# Mutating a minibinder against a Rhodobacterales YHS domain protein

The target was a YHS domain protein from Rhodobacterales, or possibly one domain of it: MLHLRLKHALTGFGFAIFVGTALALSPASRAQADTIYISMQDGIAIGGYDPVSFHTADQPKKGAQDHALMWKGAVWLFHTAHNQSRFEANPRAYAPKFGGHCAYGIARGRVFDGNPMTWEIVDGHLYLFHTPRVEALWMAERTHMIQTAHQAWPDVLDKD

The starting design was a minibinder of 87 residues: SILEKVRSLLEDAGVLKKSPDFYSAKSLIKAAEKGTFRDSSGNLIKLSVSGDIITLESPQLTIRFLLEDDNPSIVPSDGKYVRLRRE

A model of the two together, with the target as the first chain:
């Protein structure tokens, strides 16, 4: 019940259509300009860690240059060819939420890189955090933080 | 950077024309119809398509591209990372 009252006013389809329909009635219409959707360093997503390995292994695994994929403007590296194939078949099942940006930052209207070594999975969704400190702040109010971050994404990118 | 290496490889082998604009998925698909190219050193560059995947193979690197609809930009021409428009 409490989780639903904030979400009904912020149905993502309306905002996505708003961007796609070019309802340039607001500053958010600048979102049709170029944005950095995937958190990356030197063109490599999430520090070169295998996005599938967060879901299937005890700890995330470093990707290899031999298993590279260009997707959404970033290079994703995989620990195995098998993991690369799983991602290619359904990238949104494995990719971190919010492009791998710090989920706490997104919830606070800020865009920071996520650290692949500070992460959690909630209901099959991968979240990254900039530091262990902000992860702790996120976990203290996790239900609220998740809702707020999803409401802010991707419009928060227009501020940068 | 790996993005710069990919761009340089594609331009040196004549797979894509040097351009100030971002490279497009259509351009890579069209190039893959030829299938093979040679860089300035004579190395074989192979480009193939299977479904939504383009595979680029060369002695220097192997990389795949996952295509999603008509996204017009996949490799920036100036070597900087790609900026994508929101869907």
């Amino acid at each position: 019940m409490l989780h639903l009252r904030l979400k009904h006013a912020l149905t993502g389809f309306g905002f996505a259509i708003f961007v796609g329909t070019a309802l340039a009635l607001s500053p958010a219409s600048r979102a049709q300009a170029d944005t950095i959707y995937i958190s990356m360093q030197d063109g490599i997503a999430i520090g070169g860690y295998d996005p599938v390995s967060f879901h299937t292994a005890d700890q995330p695994k470093k990707g290899a240059q031999d298993h590279a994929l260009m997707w959404k403007g970033a290079v994703w590296l995989f620990h195995t060819a098998h993991n690369q194939s799983r991602f290619e078949a359904n990238p949104r099942a494995y990719a971190p939420k919010f492009g791998g940006h710090c989920a706490y930052g997104i919830a606070r209207g800020r865009v920071f890189d996520g650290n692949p070594m500070t992460w959690e999975i909630v209901d099959g969704h991968l979240y990254l955090f900039h530091t262990p400190r902000v992860e702790a702040l996120w976990m203290a109010e996790r239900t609220h933080m998740i809702q707020t971050a999803h409401q802010a994404w991707p419009d928060v990118l227009d501020k940068d | 950077s790996i993005l710069e290496k990919v761009r340089s490889l594609l331009e040196d082998a004549g797979v894509l024309k040097k351009s100030p604009d971002f490279y497009s998925a259509k351009s890579l698909i069209k190039a893959a119809e030829k299938g093979t190219f040679r860089d300035s050193s004579g190395n074989l560059i192979k480009l193939s398509v299977s479904g939504d995947i383009i595979t680029l193979e060369s002695p220097q690197l192997t990389i795949r591209f996952l295509l999603e609809d008509d996204n017009p930009s996949i490799v920036p021409s100036d070597g900087k990372y790609v900026r994508l428009r929101r869907e």

The site centred on a target strand running from A68 to W71, with V75 nearby and a helical patch carrying E88, P91 and R92. The binder laid its fourth strand alongside, making backbone hydrogen bonds through R64 and L66. Its I63, F65 and L3 gathered around target M70, while its I53 and R64 met target E88. Farther out, binder E68 formed salt bridges with target K72 and R92, and binder R86 with target D155.

All the structures and binding outcomes here came from computation, and none was measured. Each mutant was made from the best design so far, called the parent, and compared with it.

1. The first mutant changed I to Q at position 53, in the binder's third strand, and was predicted to bind far worse. Isoleucine had rested against target E88, whereas glutamine hardly reached it. The binder shifted, its I63 leaving target V75 and its R64 losing a backbone hydrogen bond to target A68. A branched, nonpolar side chain here may have helped keep the paired strands seated.

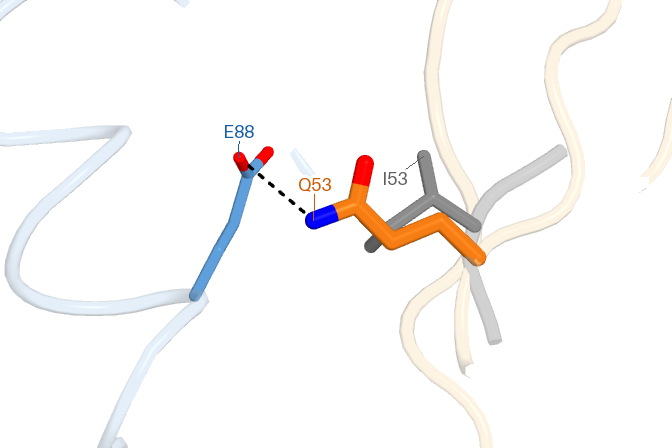
I to Q at position 53 beside target E88, with the old side chain in gray, the new one in orange and the target's residues in blue. The close-ups each come from a single predicted structure, whose polar contacts are dashed; the text goes by what most predictions agree on, which may be fewer bonds.

2. Changing E to N at loop position 68 left predicted binding about the same. Glutamate had formed salt bridges with target K72 and R92 and had hydrogen-bonded and packed with target W71. The shorter, neutral asparagine only grazed W71 in a shifted pose. Exposed charge pairs compete with water, which could explain why these were dispensable.

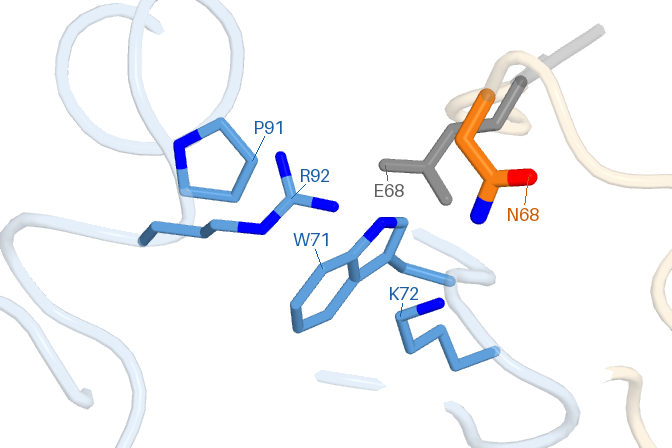
E to N at position 68, with target W71, K72, P91 and R92.

3. With R to L at position 64, in the fourth strand, the mutant scored far below the parent. Arginine had combined a salt bridge to target E88 with backbone hydrogen bonds to target A68 and M70. Leucine offered the same backbone groups but no charge, and the binder could no longer be placed reliably. This suggested that strand pairing needed the side chain's support.

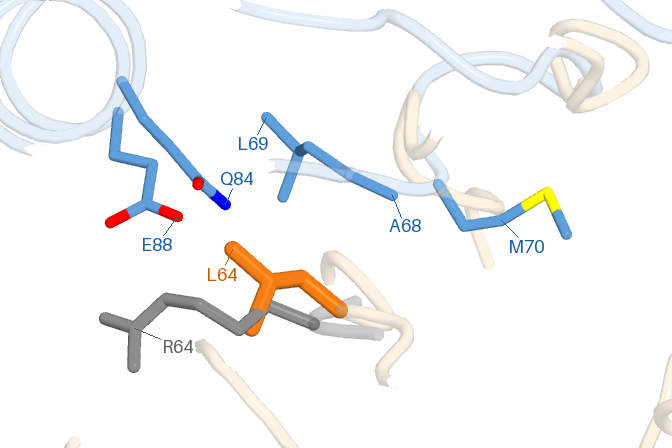
R to L at position 64, overlaid on the parent's pose near target A68, M70 and E88.

4. Next came L to M at position 3, I to G at position 53 and R to Q at position 85, together predicted to diminish binding greatly. In the first helix, methionine kept leucine's contacts with target G43 and M70 and added target A74 and V75. Position 85 had no stable partner either way. Glycine gave up target E88, and the same two fourth-strand contacts vanished as in the first mutant, making position 53 the likeliest cause, though it was not isolated here.

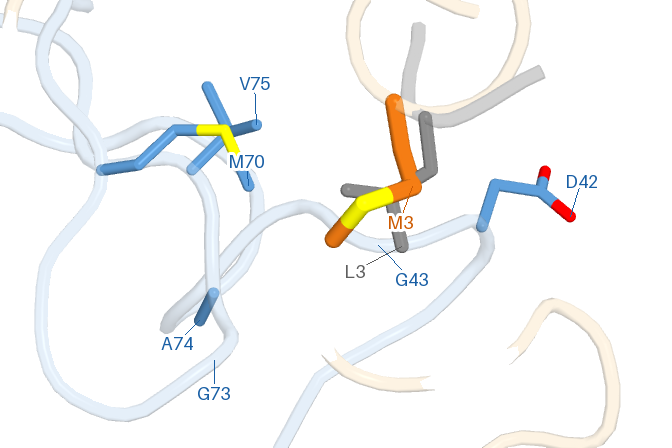
L to M at position 3, among target G43, M70, A74 and V75.

5. A mutant combining R to W at position 64, Y to D at position 81 and R to L at position 83 was predicted to bind far more weakly. Binder Y81 and R83 had only brushed the target, whereas R64 had held target E88 in a salt bridge that tryptophan could not form. No dependable pose emerged, echoing the leucine replacement at 64, although the loop mutations may have contributed.

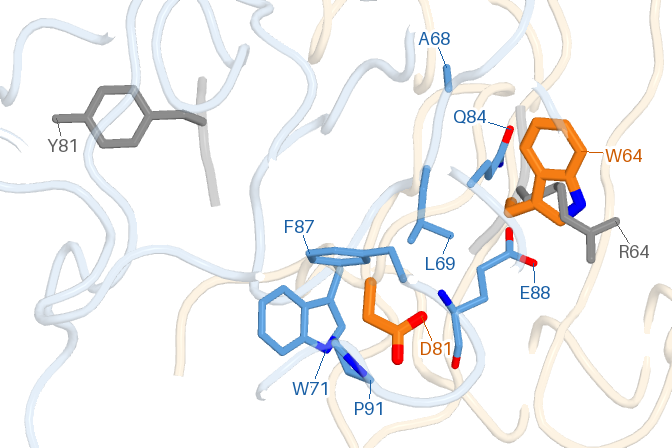
R to W at position 64 and Y to D at position 81, overlaid on the parent's pose with target L69, W71, Q84 and E88.

6. The mutation D to N at loop position 78 was predicted to boost binding. Neither residue held a lasting contact with the target, but the pose adjusted and binder I63 gained packing against target L69. Removing the negative charge may have acted indirectly, since no local contact explained the gain. This mutant became the parent.

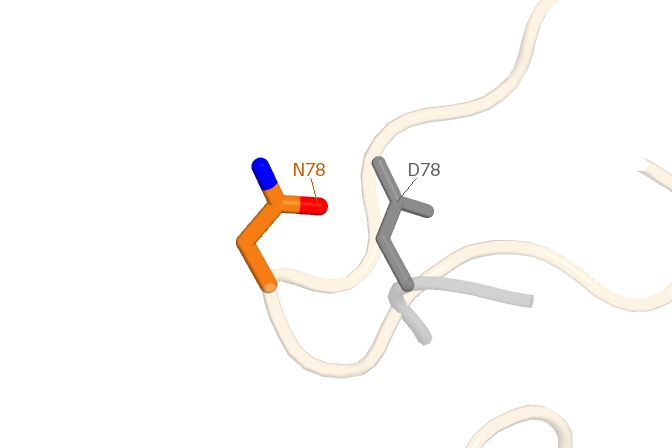
D to N at position 78, with the old binder overlaid on the new pose and no target residue close enough to draw.

7. Combining L to V at position 66, K to D at position 80 and Y to V at position 81 gave a design that scored far below the new parent. Binder V66 kept the backbone bond to target M70 but touched target E88 instead of P91. Binder V81 lost tyrosine's packing against target I36 and M40, and binder I53 left target E88. A new salt bridge from binder D80 to target R5 apparently could not compensate.

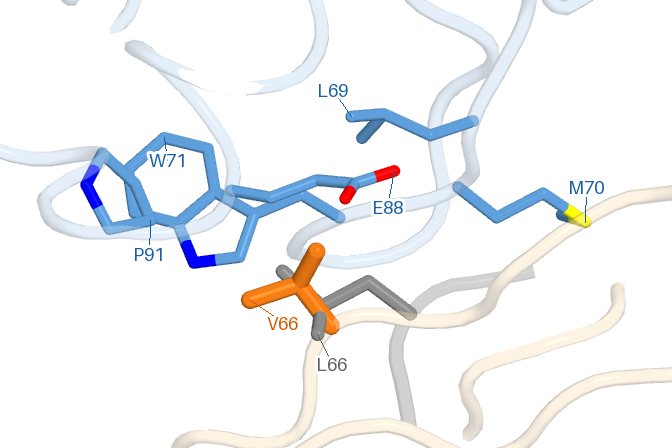
L to V at position 66, with target L69, M70, W71, E88 and P91.

8. The change of R to E at position 64 was predicted to make binding much worse. It put a negative charge where arginine had paired with the negative E88 of the target, and the modelling found no convincing pose. Repulsion was plausible, but uncharged replacements had also fared badly, so the loss of arginine's long, positive side chain was the simpler shared explanation.

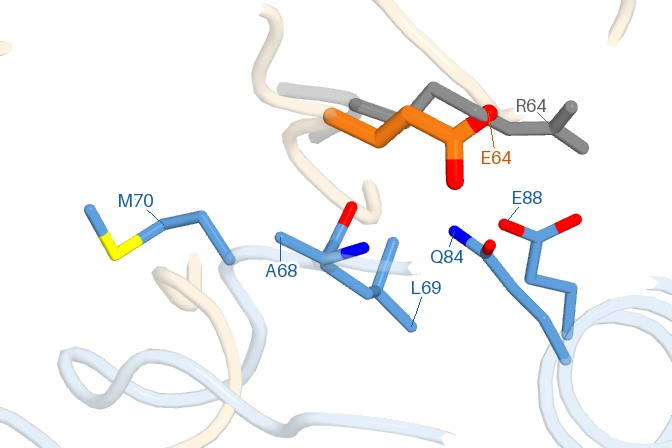
R to E at position 64, overlaid on the parent's pose near target M70, Q84 and E88.

9. The next mutant carried L to F at position 3, T to D at position 62 and Y to F at position 81, and was predicted to bind worse. Binder F3 traded target M40 for target V75, while binder F81 kept tyrosine's partners and added target G43 and G73. Aspartate lost threonine's faint touch on target Q65 and A68. It is also less suited to strands, a possible cost that could not be separated from those of the other mutations.

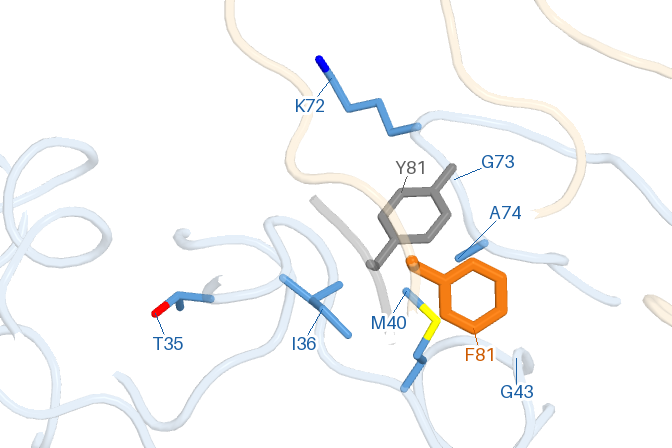
Y to F at position 81, with target I36, M40, G43 and G73.

10. With S to I at loop position 73, the design scored level with the parent. Serine had skimmed target M70 and G73, and isoleucine found no regular partner. As the pose moved, the binder's first helix gained contacts with target I44 and V75, while binder I2 left target G43 and binder I63 left target L69. These changes may have offset each other, and the parent was kept.

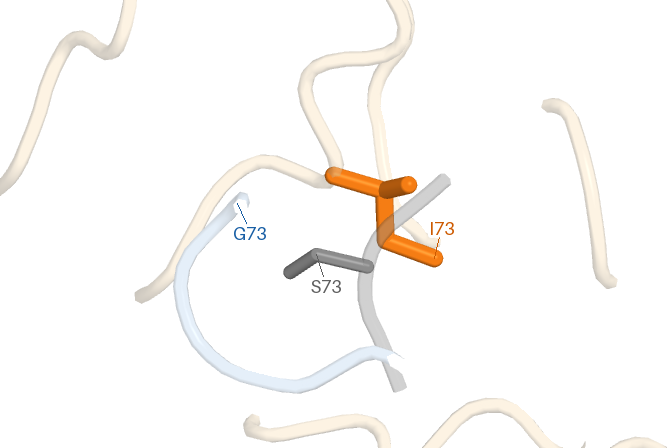
S to I at position 73, near target G73.

11. Three loop mutations, L to K at position 16, K to T at position 80 and Y to R at position 81, were together predicted to boost binding. Positions 16 and 80 had no persistent target contact, and arginine only brushed target I36, where tyrosine had packed against both I36 and M40. The shifted binder brought its F22 onto target D34 and I36 but lost some contacts near its N terminus. The contacts singled out no cause, and all three mutations were carried forward.

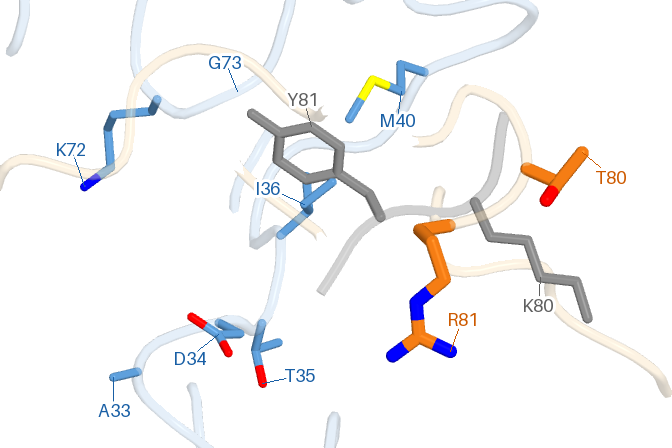
Y to R at position 81 and K to T at position 80, with target D34, I36 and M40.

12. A mutant with K to P at position 16, I to T at position 53 and E to R at position 87 was predicted to bind more weakly. Threonine scarcely met target E88, arginine lost a slight contact with target R110, and position 16 still had no partner. New packing elsewhere, including binder L66 against target E88, was evidently not enough. The result fitted a preference for isoleucine at 53, though proline or the charge reversal could also have mattered.

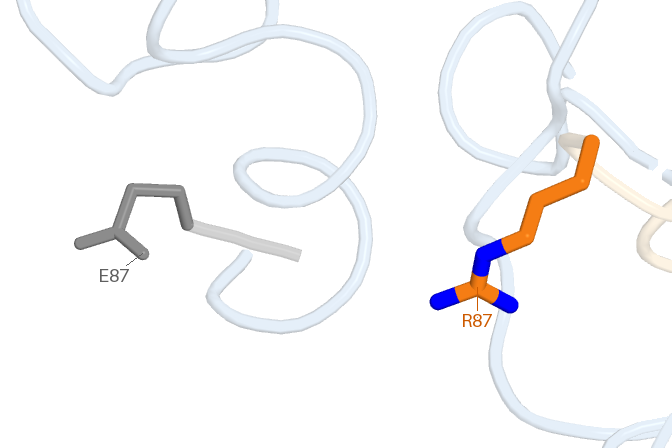
E to R at position 87, with the old binder overlaid on the new pose and no target residue within drawing range.

13. The mutation S to I at position 73 was tried again on the current parent, and the mutant was predicted to bind more tightly. Serine had lightly touched target A33 and D34, while isoleucine made no sustained contact. The pose rearranged so that binder I63 gained target M70, binder R64 gained target Q84 and binder I74 met target G73, although binder F22 let go. The benefit therefore seemed indirect and dependent on the three loop mutations acquired since the earlier attempt. This design became the parent.

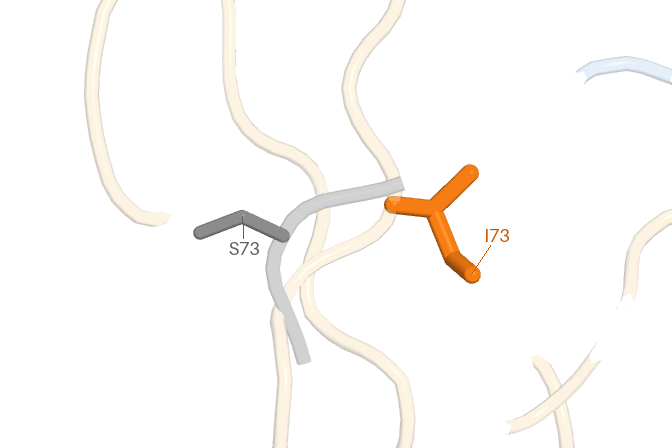
S to I at position 73, with the old binder overlaid on the new pose and no target residue near enough to show.

14. Changing I to M at position 63, R to L at position 85 and E to W at position 87 made little difference to predicted binding. Methionine covered the same nonpolar target patch as isoleucine, formed by A68, L69, M70 and V75, and position 85 remained unengaged. Tryptophan exchanged glutamate's salt bridges to target K72 and R92 for packing against target Y37 and K72 and a backbone hydrogen bond to Y37. The trade may have been even, and the parent stayed.

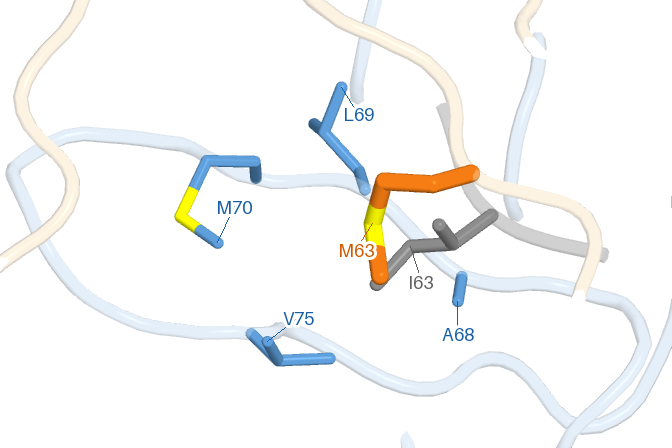
I to M at position 63, against target A68, L69, M70 and V75.

15. The mutant with R to K at loop position 81 scored about the same as the parent and was not kept. Lysine preserved the positive charge but only grazed target I36, against which arginine had packed. Binder E87 also lost its salt bridge to target K72, so neither contact appeared essential.

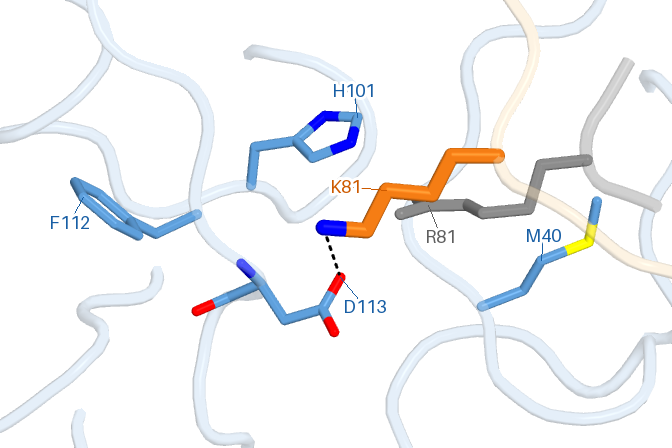
R to K at position 81, with the old binder overlaid on the new pose near target M40, H101, F112 and D113.

16. Mutating V to Y at binder loop position 75 was predicted to diminish binding. Valine had sat against target M70, but tyrosine found no stable contact. In the altered pose, binder I63, R64 and I74 lost the contacts gained in mutant 13, even as binder L66 and E68 recovered older ones. The aromatic ring was perhaps too large for the space beside target M70.

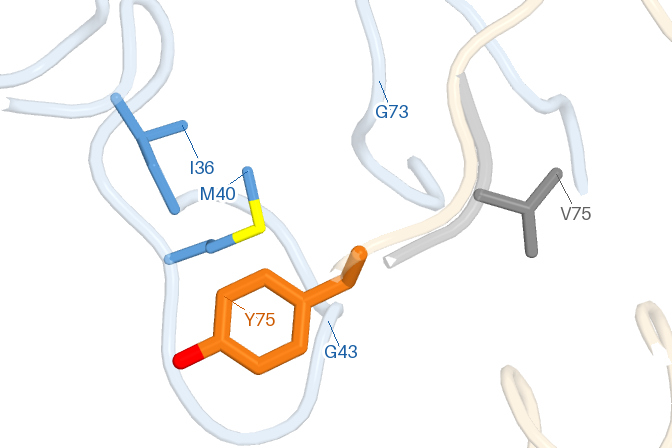
V to Y at position 75, with the old binder overlaid on the new pose near target I36, M40, G43 and G73.

17. With R to I at loop position 83, predicted binding was essentially unchanged. Arginine had leaned on target D34, while isoleucine made only glancing contact with target A31, T35 and D158. Binder R81 also left target I36, and binder E87 lost its bridge to target K72, again suggesting that these outer contacts contributed little. The parent was retained.

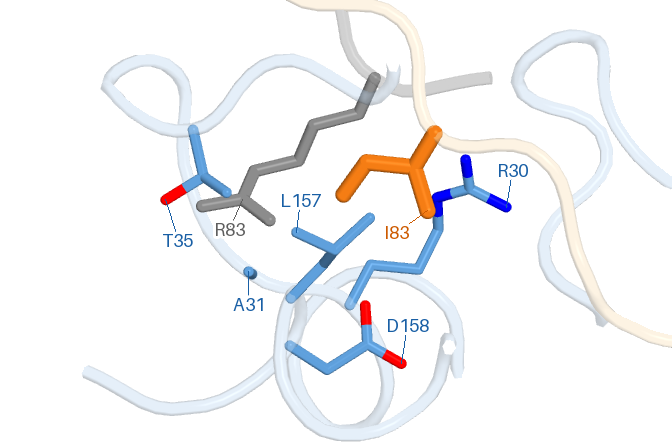
R to I at position 83, with the old binder overlaid on the new pose near target A31, T35 and D158.

18. The mutation L to M at loop position 84 gave a design that scored on a par with the parent, and it was not adopted. Methionine preserved leucine's packing against target Y37 and K72, but the backbone hydrogen bond to target T35 disappeared. A similarly sized nonpolar side chain seemed sufficient here.

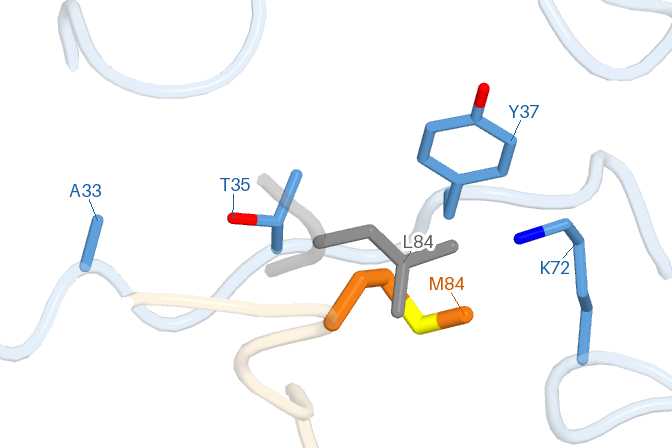
L to M at position 84, with target A33, T35, Y37 and K72.

The best design overall was mutant 13, predicted to bind far better than the starting design: SILEKVRSLLEDAGVKKKSPDFYSAKSLIKAAEKGTFRDSSGNLIKLSVSGDIITLESPQLTIRFLLEDDNPIIVPSNGTRVRLRRE

It carried L to K at position 16, S to I at position 73, D to N at position 78, K to T at position 80 and Y to R at position 81. Its interface was modelled with confidence. Of the five new residues, only R81 packed against the target, so the gains probably came from how the loops and the whole binder settled.

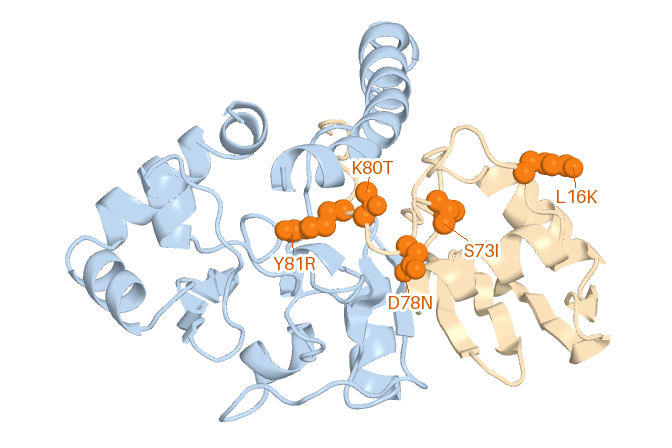
The final complex, with the target in pale blue, the binder in pale orange and the side chains that differ from the start as orange spheres.

For this target, the predictions favored a binder strand paired with the backbone of target A68 and M70, with arginine at binder position 64 and isoleucine at 53 both meeting target E88. They also favored nonpolar cover for target M70, supplied by binder L3, I63, F65 and a compact V75, with binder L66 against target W71 and P91. Methionine was tolerated at 63 alongside other mutations, positions 3 and 66 were never varied alone, and 65 was not varied at all.

At the binder's edges, the predictions were more permissive, accepting asparagine at 68, lysine at 81, isoleucine at 83 and methionine at 84. They preferred asparagine to aspartate at 78, and isoleucine at 73 only once other loop residues had changed. They argued against replacing binder R64, putting glycine or a polar residue at 53, or placing a bulky ring at 75.